The target is a Uma2 family endonuclease from Nocardia.

Target sequence: MLLLTEEQYEALPDDVCRTIEVVYGHVVFLQAPTREHSRIGRRLAAAVEGVRPESPCIEVDTEIDVRYSIKNAYATSSGKTFTFRRPDVVVYECLPRGTKVQSDHVKLIVEIANSDSYERDGVDKRAEYANQRIPLYLVVIVDDDGRIRAIEEYRLDWSGRNYGQAHTHYGALDVEIVPGVRLTVSFEQLEN

Starting minibinder sequence: MSKKEKEKIAREKRAVVLRALLPMHREWPKRRRRESGSVSEETEAAWRANDEMLQKYIKEDESQ

The two are predicted to dock like this:
């Protein structure tokens, strides 16, 4: 069974790298996004870009590698803990050029899920991102027509290790993405 | 160690990984189909394109 190290990942051709994520050394193959999925991601990133303040300094990107900084003792017995995800949208603190984004830099992750991927994005990844202490996680729930049904908002609970109960948005997203920075965008603006 | 020798070692390491990835990639759609039922034509096309890409790199590494 292949357990992929960071060095092995970085040796792969770029287009091969784009087809996978790695979870504790285990390869997970990615599904190509639909055009509707890609549009929502792009427009949400643009909406965040439009509210970026002078301070705090934040950046937003789509489909970049986020390497996990917290190594869970129960993750593997082999000592191979390399994990990264490639979320649909990532908001993170400003970094020097060439710096790889790690989970402790991240302020917000967005995953866009349809019925086929909701289990992974709404359940499995929710636990992972909470374990990485990512303060805000949004799940954009999309129907078969590519329309947004709801956006679930998850924030770390009192323990700082688990997400609490979701706050669910309908028709529009209105959320404080970092202290003092509010994002307001209608579902119609994201879909069209 | 010469530059040429370093490049050969790097290519050999990536070849091991690529040869391991191909069968894993071929099993992934079968599991998804069992778990989710049918998959879209777009997903099938992407799967085929990725399969061809992996085979291309494996062939390139074998010819070196």
């Amino acid at each position: 069974m292949l357990l992929l190290t960071e060095e092995q990942y970085e040796a792969l051709p770029d287009d091969v790298c784009r087809t996978i994520e790695v979870v504790y050394g285990h390869v997970v193959f990615l599904q190509a996004p639909t055009r509707e999925h890609s549009r929502i991601g792009r427009r949400l990133a643009a909406a965040v870009e439009g509210v970026r303040p002078e301070s705090p300094c934040i950046e937003v990107d789509t489909e970049i590698d986020v390497r996990y900084s917290i190594k869970n003792a129960y993750a593997t017995s082999s000592g191979k803990t390399f994990t990264f995800r490639r979320p649909d949208v990532v908001v993170y603190e400003c970094l020097p050029r060439g710096t790889k984004v790690q989970s402790d830099h991240v302020k917000l992750i967005v995953e866009i899920a349809n019925s086929d991927s909701y289990e992974r994005d709404g359940v499995d990844k929710r636990a992972e991102y909470a374990n990485q202490r990512i303060p805000l996680y949004l799940v954009v729930i999309v129907d078969d027509d590519g329309r947004i049904r709801a956006i679930e908002e998850y924030r770390l609970d009192w323990s700082g290790r688990n997400y609490g109960q979701a706050h669910t948005h309908y028709g529009a997203l209105d959320v404080e993405i970092v202290p003092g920075v509010r994002l307001t965008v209608s579902f119609e603006q994201l879909e069209n | 160690m010469s530059k040429k020798e370093k490049e050969k070692i790097a290519r050999e390491k990536r070849a091991v990984v690529l040869r391991a990835l191909l069968p894993m990639h071929r099993e992934w759609p079968k599991r998804r189909r069992r778990e989710s039922g049918s998959v879209s034509e777009e997903t099938e096309a992407a799967w085929r394109a990725n399969d061809e890409m992996l085979q291309k790199y494996i062939k390139e590494d074998e010819s070196q």

Every structure and binding effect described here is a computer prediction, not a measurement.

What does Arg48→Ala, in the binder's second helix, do to the starting design? Predicted binding is much stronger, and this mutant becomes the parent sequence. Neither side chain keeps in touch with the target, so the effect is presumably indirect. Binder Trp28 trades target Leu30 and Gln31 for Val28 and a hydrogen bond to the Phe29 backbone. Binder Met24 gains target Val27, while binder Arg32 loses its hydrogen bond to target Gln31.

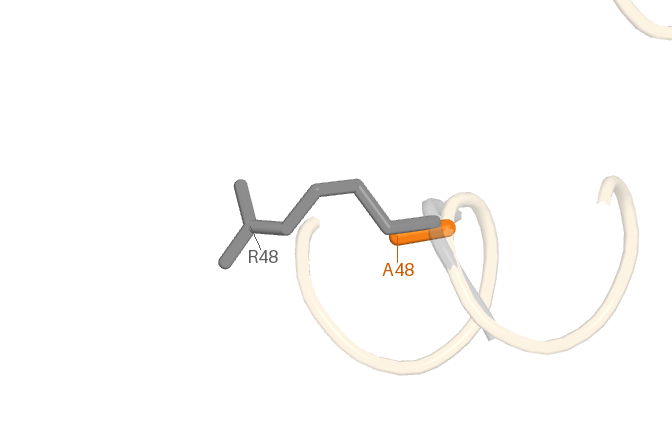
Arg48→Ala, with no target residue near enough to draw; close-ups show the old side chain in gray, the new in orange and target residues in blue. The close-ups each come from a single predicted structure, whose polar contacts are dashed; the text follows the consensus of the predictions, so the two can differ.

How does Leu21→Glu, in the first helix, compare with the parent sequence? It is a far poorer predicted binder. The leucine nestles among target Leu2, Leu12, Val27 and Phe29, whereas the mutant finds no reliable placement. Burying a charge among these nonpolar side chains is probably costly.

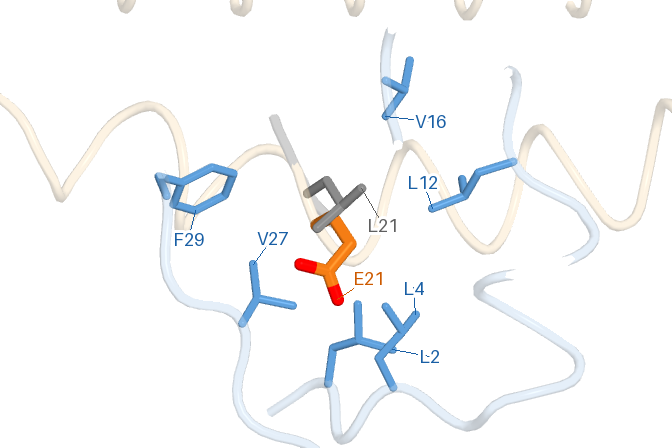
Leu21→Glu, overlaid on the parent's pose, with target Leu2, Leu12, Val27 and Phe29.

What happens with Val17→Phe, one helical turn earlier? The substitution is predicted to destabilize the complex greatly. Valine fits against target Leu4, Gln8 and Leu12, but with phenylalanine the binding mode becomes uncertain. The ring may simply need more room than is available.

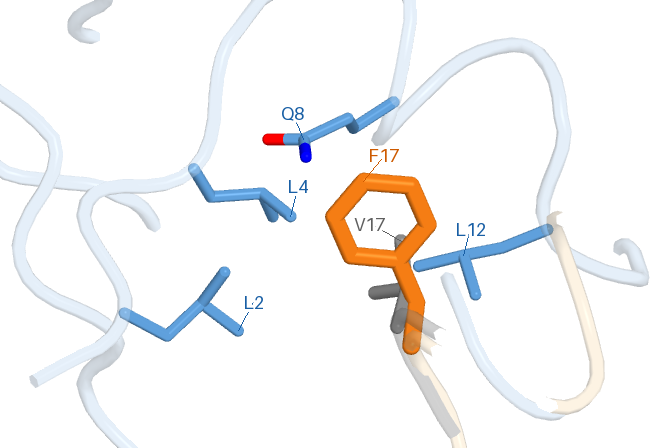
Val17→Phe, overlaid on the parent's pose, with target Leu2, Leu4, Gln8 and Leu12.

How does the binder respond to Leu21→Met? The mutant underperforms in silico. Methionine keeps target Leu12 and Phe29 but exchanges Leu2 and Val27 for Val16 and Ile20, and binder Lys13 loses a salt bridge with target Glu7. Being nonpolar seems insufficient here: leucine's branched shape probably fits better.

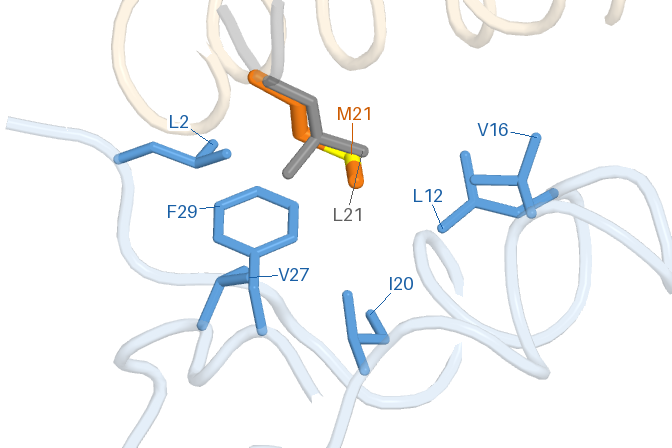
Leu21→Met with target Leu2, Leu12, Val16, Ile20, Val27 and Phe29.

What follows from Leu18→Asn in the first helix? Predicted binding is much weaker. Leucine lies against target Leu12 and Val16, and the mutant cannot be placed with confidence. Asparagine is similar in size, but its polar amide likely suits this oily surface poorly.

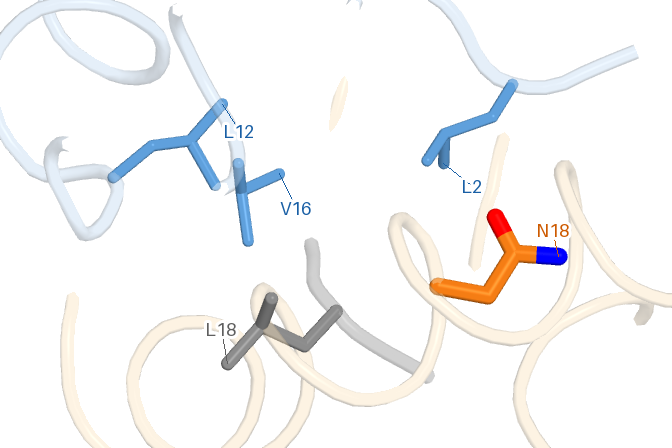
Leu18→Asn with target Leu2, Leu12 and Val16.

How does Leu21→Trp fare? Predicted binding is sharply reduced. No dependable arrangement replaces leucine's contacts with target Leu2, Leu12, Val27 and Phe29. Together with the glutamate and methionine mutants, this suggests a site selective for size and shape as well as hydrophobicity, so Leu21 stays.

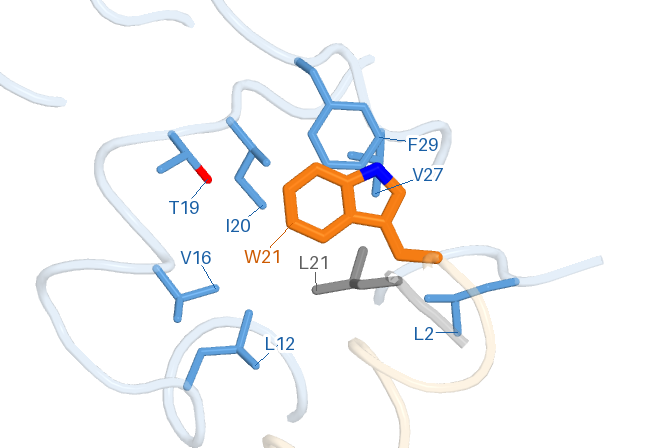
Leu21→Trp, overlaid on the parent's pose, with target Leu2, Leu12, Val27 and Phe29.

What is the effect of Ala46→Tyr in the second helix? It is predicted to stabilize the complex and joins Ala48 in the parent sequence. Alanine only grazes target Ala32, while tyrosine rests against both Gln31 and Ala32. The ring appears to fill unused space beside this target loop, outweighing a lost contact between binder Glu42 and target Thr34.

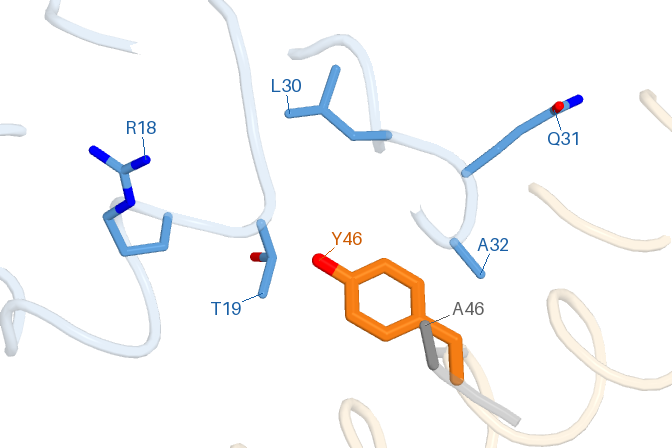
Ala46→Tyr with target Arg18, Thr19, Leu30, Gln31 and Ala32.

And Tyr46→Asp at the same position? This mutant is a poorer predicted binder, so tyrosine is retained. Aspartate merely brushes target Gln31 and Ala32. Among other shifts, binder Trp28 loses its hydrogen bond to the target's Phe29 backbone. Like alanine, aspartate is probably too short to cover the loop.

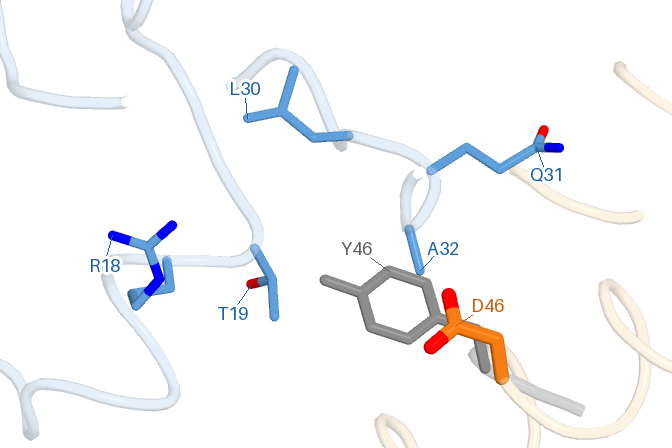
Tyr46→Asp with target Arg18, Thr19, Leu30, Gln31 and Ala32.

What comes of Ala20→Val in the first helix? The mutant underperforms badly in silico. Alanine sits against target Leu2, and with valine no convincing pose emerges. The helix may approach the target too closely here to admit a branched side chain.

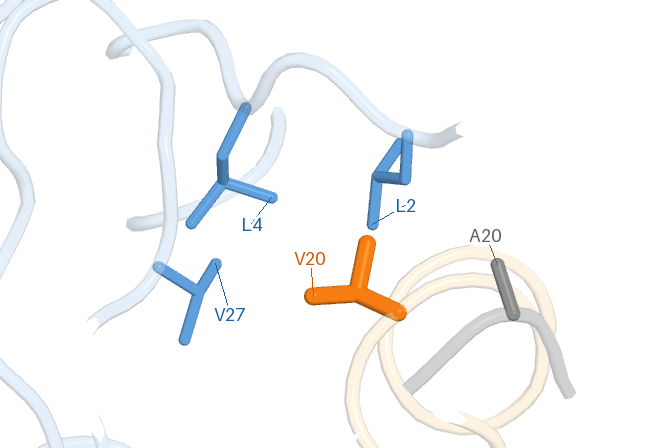
Ala20→Val, overlaid on the parent's pose, with target Leu2, Leu4 and Val27.

How does Arg14→Met, also in the first helix, affect the design? Predicted binding is far weaker. Arginine lies along target Ala11 and Pro13, while the mutant's position on the target is unresolved. No salt bridge to the target is at stake, so the contacts leave the size of the loss unexplained.

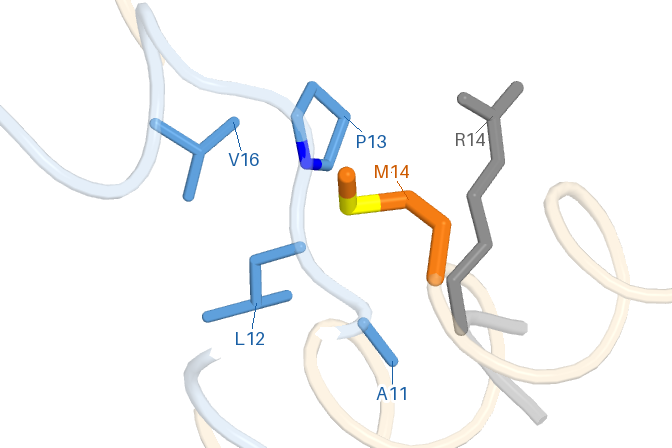
Arg14→Met, overlaid on the parent's pose, with target Ala11, Leu12, Pro13 and Val16.

What about Leu54→Ile in the second helix? Predicted binding is essentially unchanged, and the parent sequence keeps leucine. Isoleucine makes only glancing contact with target Val16, which leucine meets more fully. This position seems to tolerate a modest change in nonpolar shape.

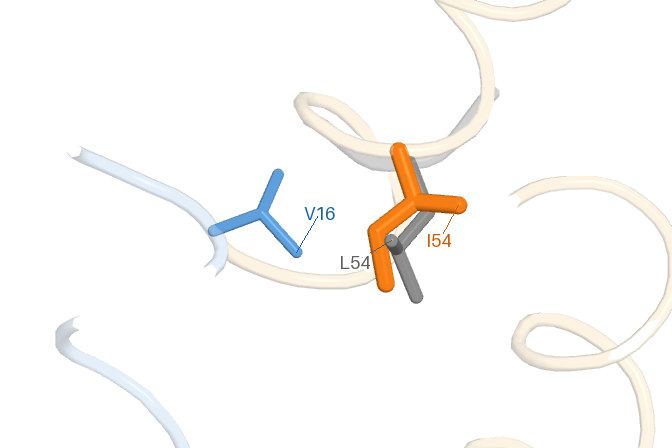
Leu54→Ile with target Val16.

What does Tyr57→His, further along that helix, bring? The mutant outperforms the parent sequence in silico and replaces it. Both rings lie against target Pro13, Asp15 and Val16 and hydrogen-bond to Asp15, so these contacts do not explain the gain. The smaller ring may let the binder settle differently: its Arg14 moves from target Ala11 to Leu12, and its Trp28 from target Val28 to Leu30 and Gln31.

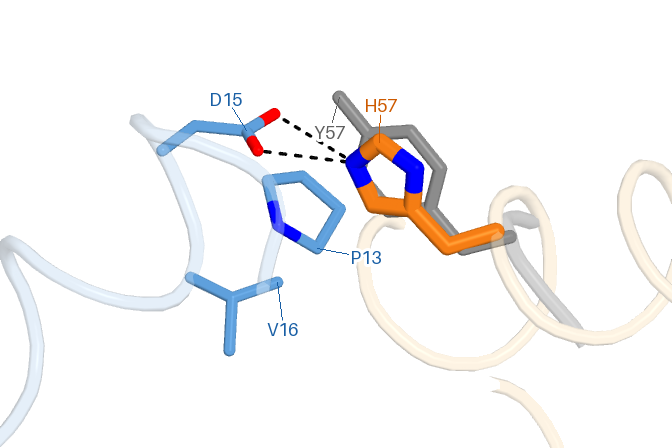
Tyr57→His with target Pro13, Asp15 and Val16.

Where does His25→Tyr, in the first helix, leave the design? Predicted binding stays about level, and the substitution is not kept. Tyrosine preserves histidine's contact with target Phe29 and adds a hydrogen bond to Thr19. That bond may do little more than replace one with water.

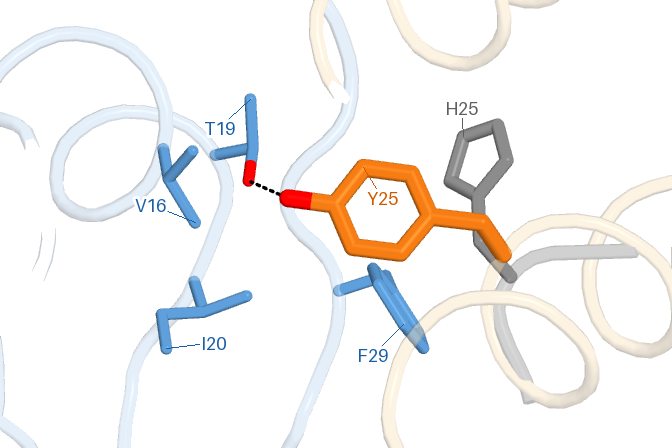
His25→Tyr with target Val16, Thr19, Ile20 and Phe29.

What results from Lys4→Glu near the binder's amino terminus? The mutant performs much like the parent sequence in silico, and lysine remains. Neither residue has a lasting contact with the target, which is likely why reversing the charge matters so little.

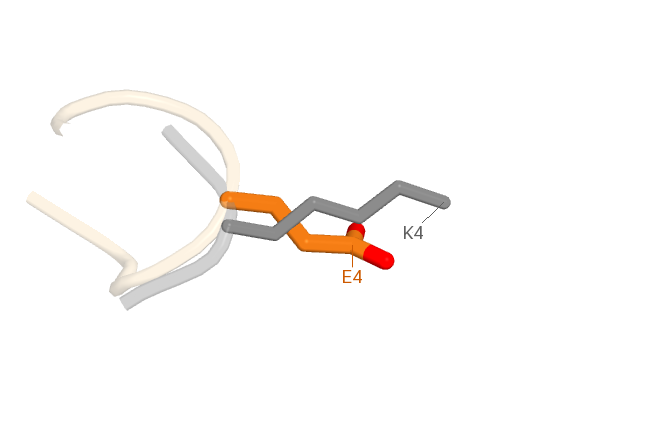
Lys4→Glu, with no target residue near enough to draw.

How does Lys56→Arg in the second helix turn out? Predicted binding hardly moves, and the substitution is not carried forward. Lysine has no persistent partner on the target, whereas arginine forms a salt bridge with Asp15. Water may compete with this pairing and leave little net benefit.

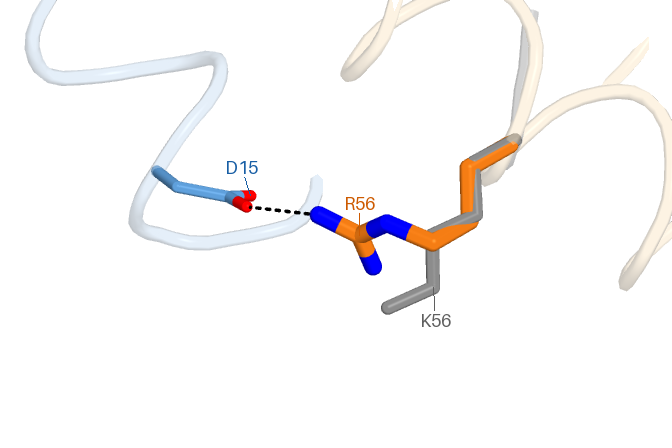
Lys56→Arg with target Asp15.

The best design overall combines Ala46→Tyr, Arg48→Ala and Tyr57→His. It is a far better predicted binder than the starting design, with a confidently modelled interface.

Final sequence: MSKKEKEKIAREKRAVVLRALLPMHREWPKRRRRESGSVSEETEAYWAANDEMLQKHIKEDESQ

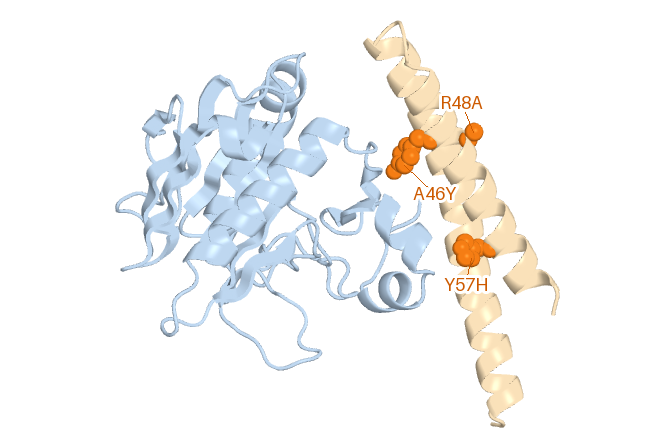
The final complex, with the target in pale blue, the binder in pale orange and the side chains changed from the start as orange spheres.

The predictions favor a closely fitted, nonpolar face on the binder's first helix. Val17, Leu18, Ala20 and Leu21 cover the target patch around Leu2, Leu12, Val16 and Val27, calling for small side chains at 17 and 20 and leucines at 18 and 21. Binder Arg14, beside target Pro13, is preferred over methionine. Binder Met24, Trp28 and either histidine or tyrosine at 25 gather around target Phe29, though 24 and 28 were never varied.

On the second helix, the models prefer a large ring at 46, where tyrosine covers target Gln31 and Ala32 and, in the final design, hydrogen-bonds to the Leu30 backbone. They also favor alanine over arginine at 48, leucine or isoleucine at 54 near target Val16, and histidine at 57 against target Asp15. They argue against extra bulk at binder positions 17, 20 and 21, polarity at 18 or 21, and a short side chain at 46. Added polar contacts from 25 or 56 bring no clear predicted gain.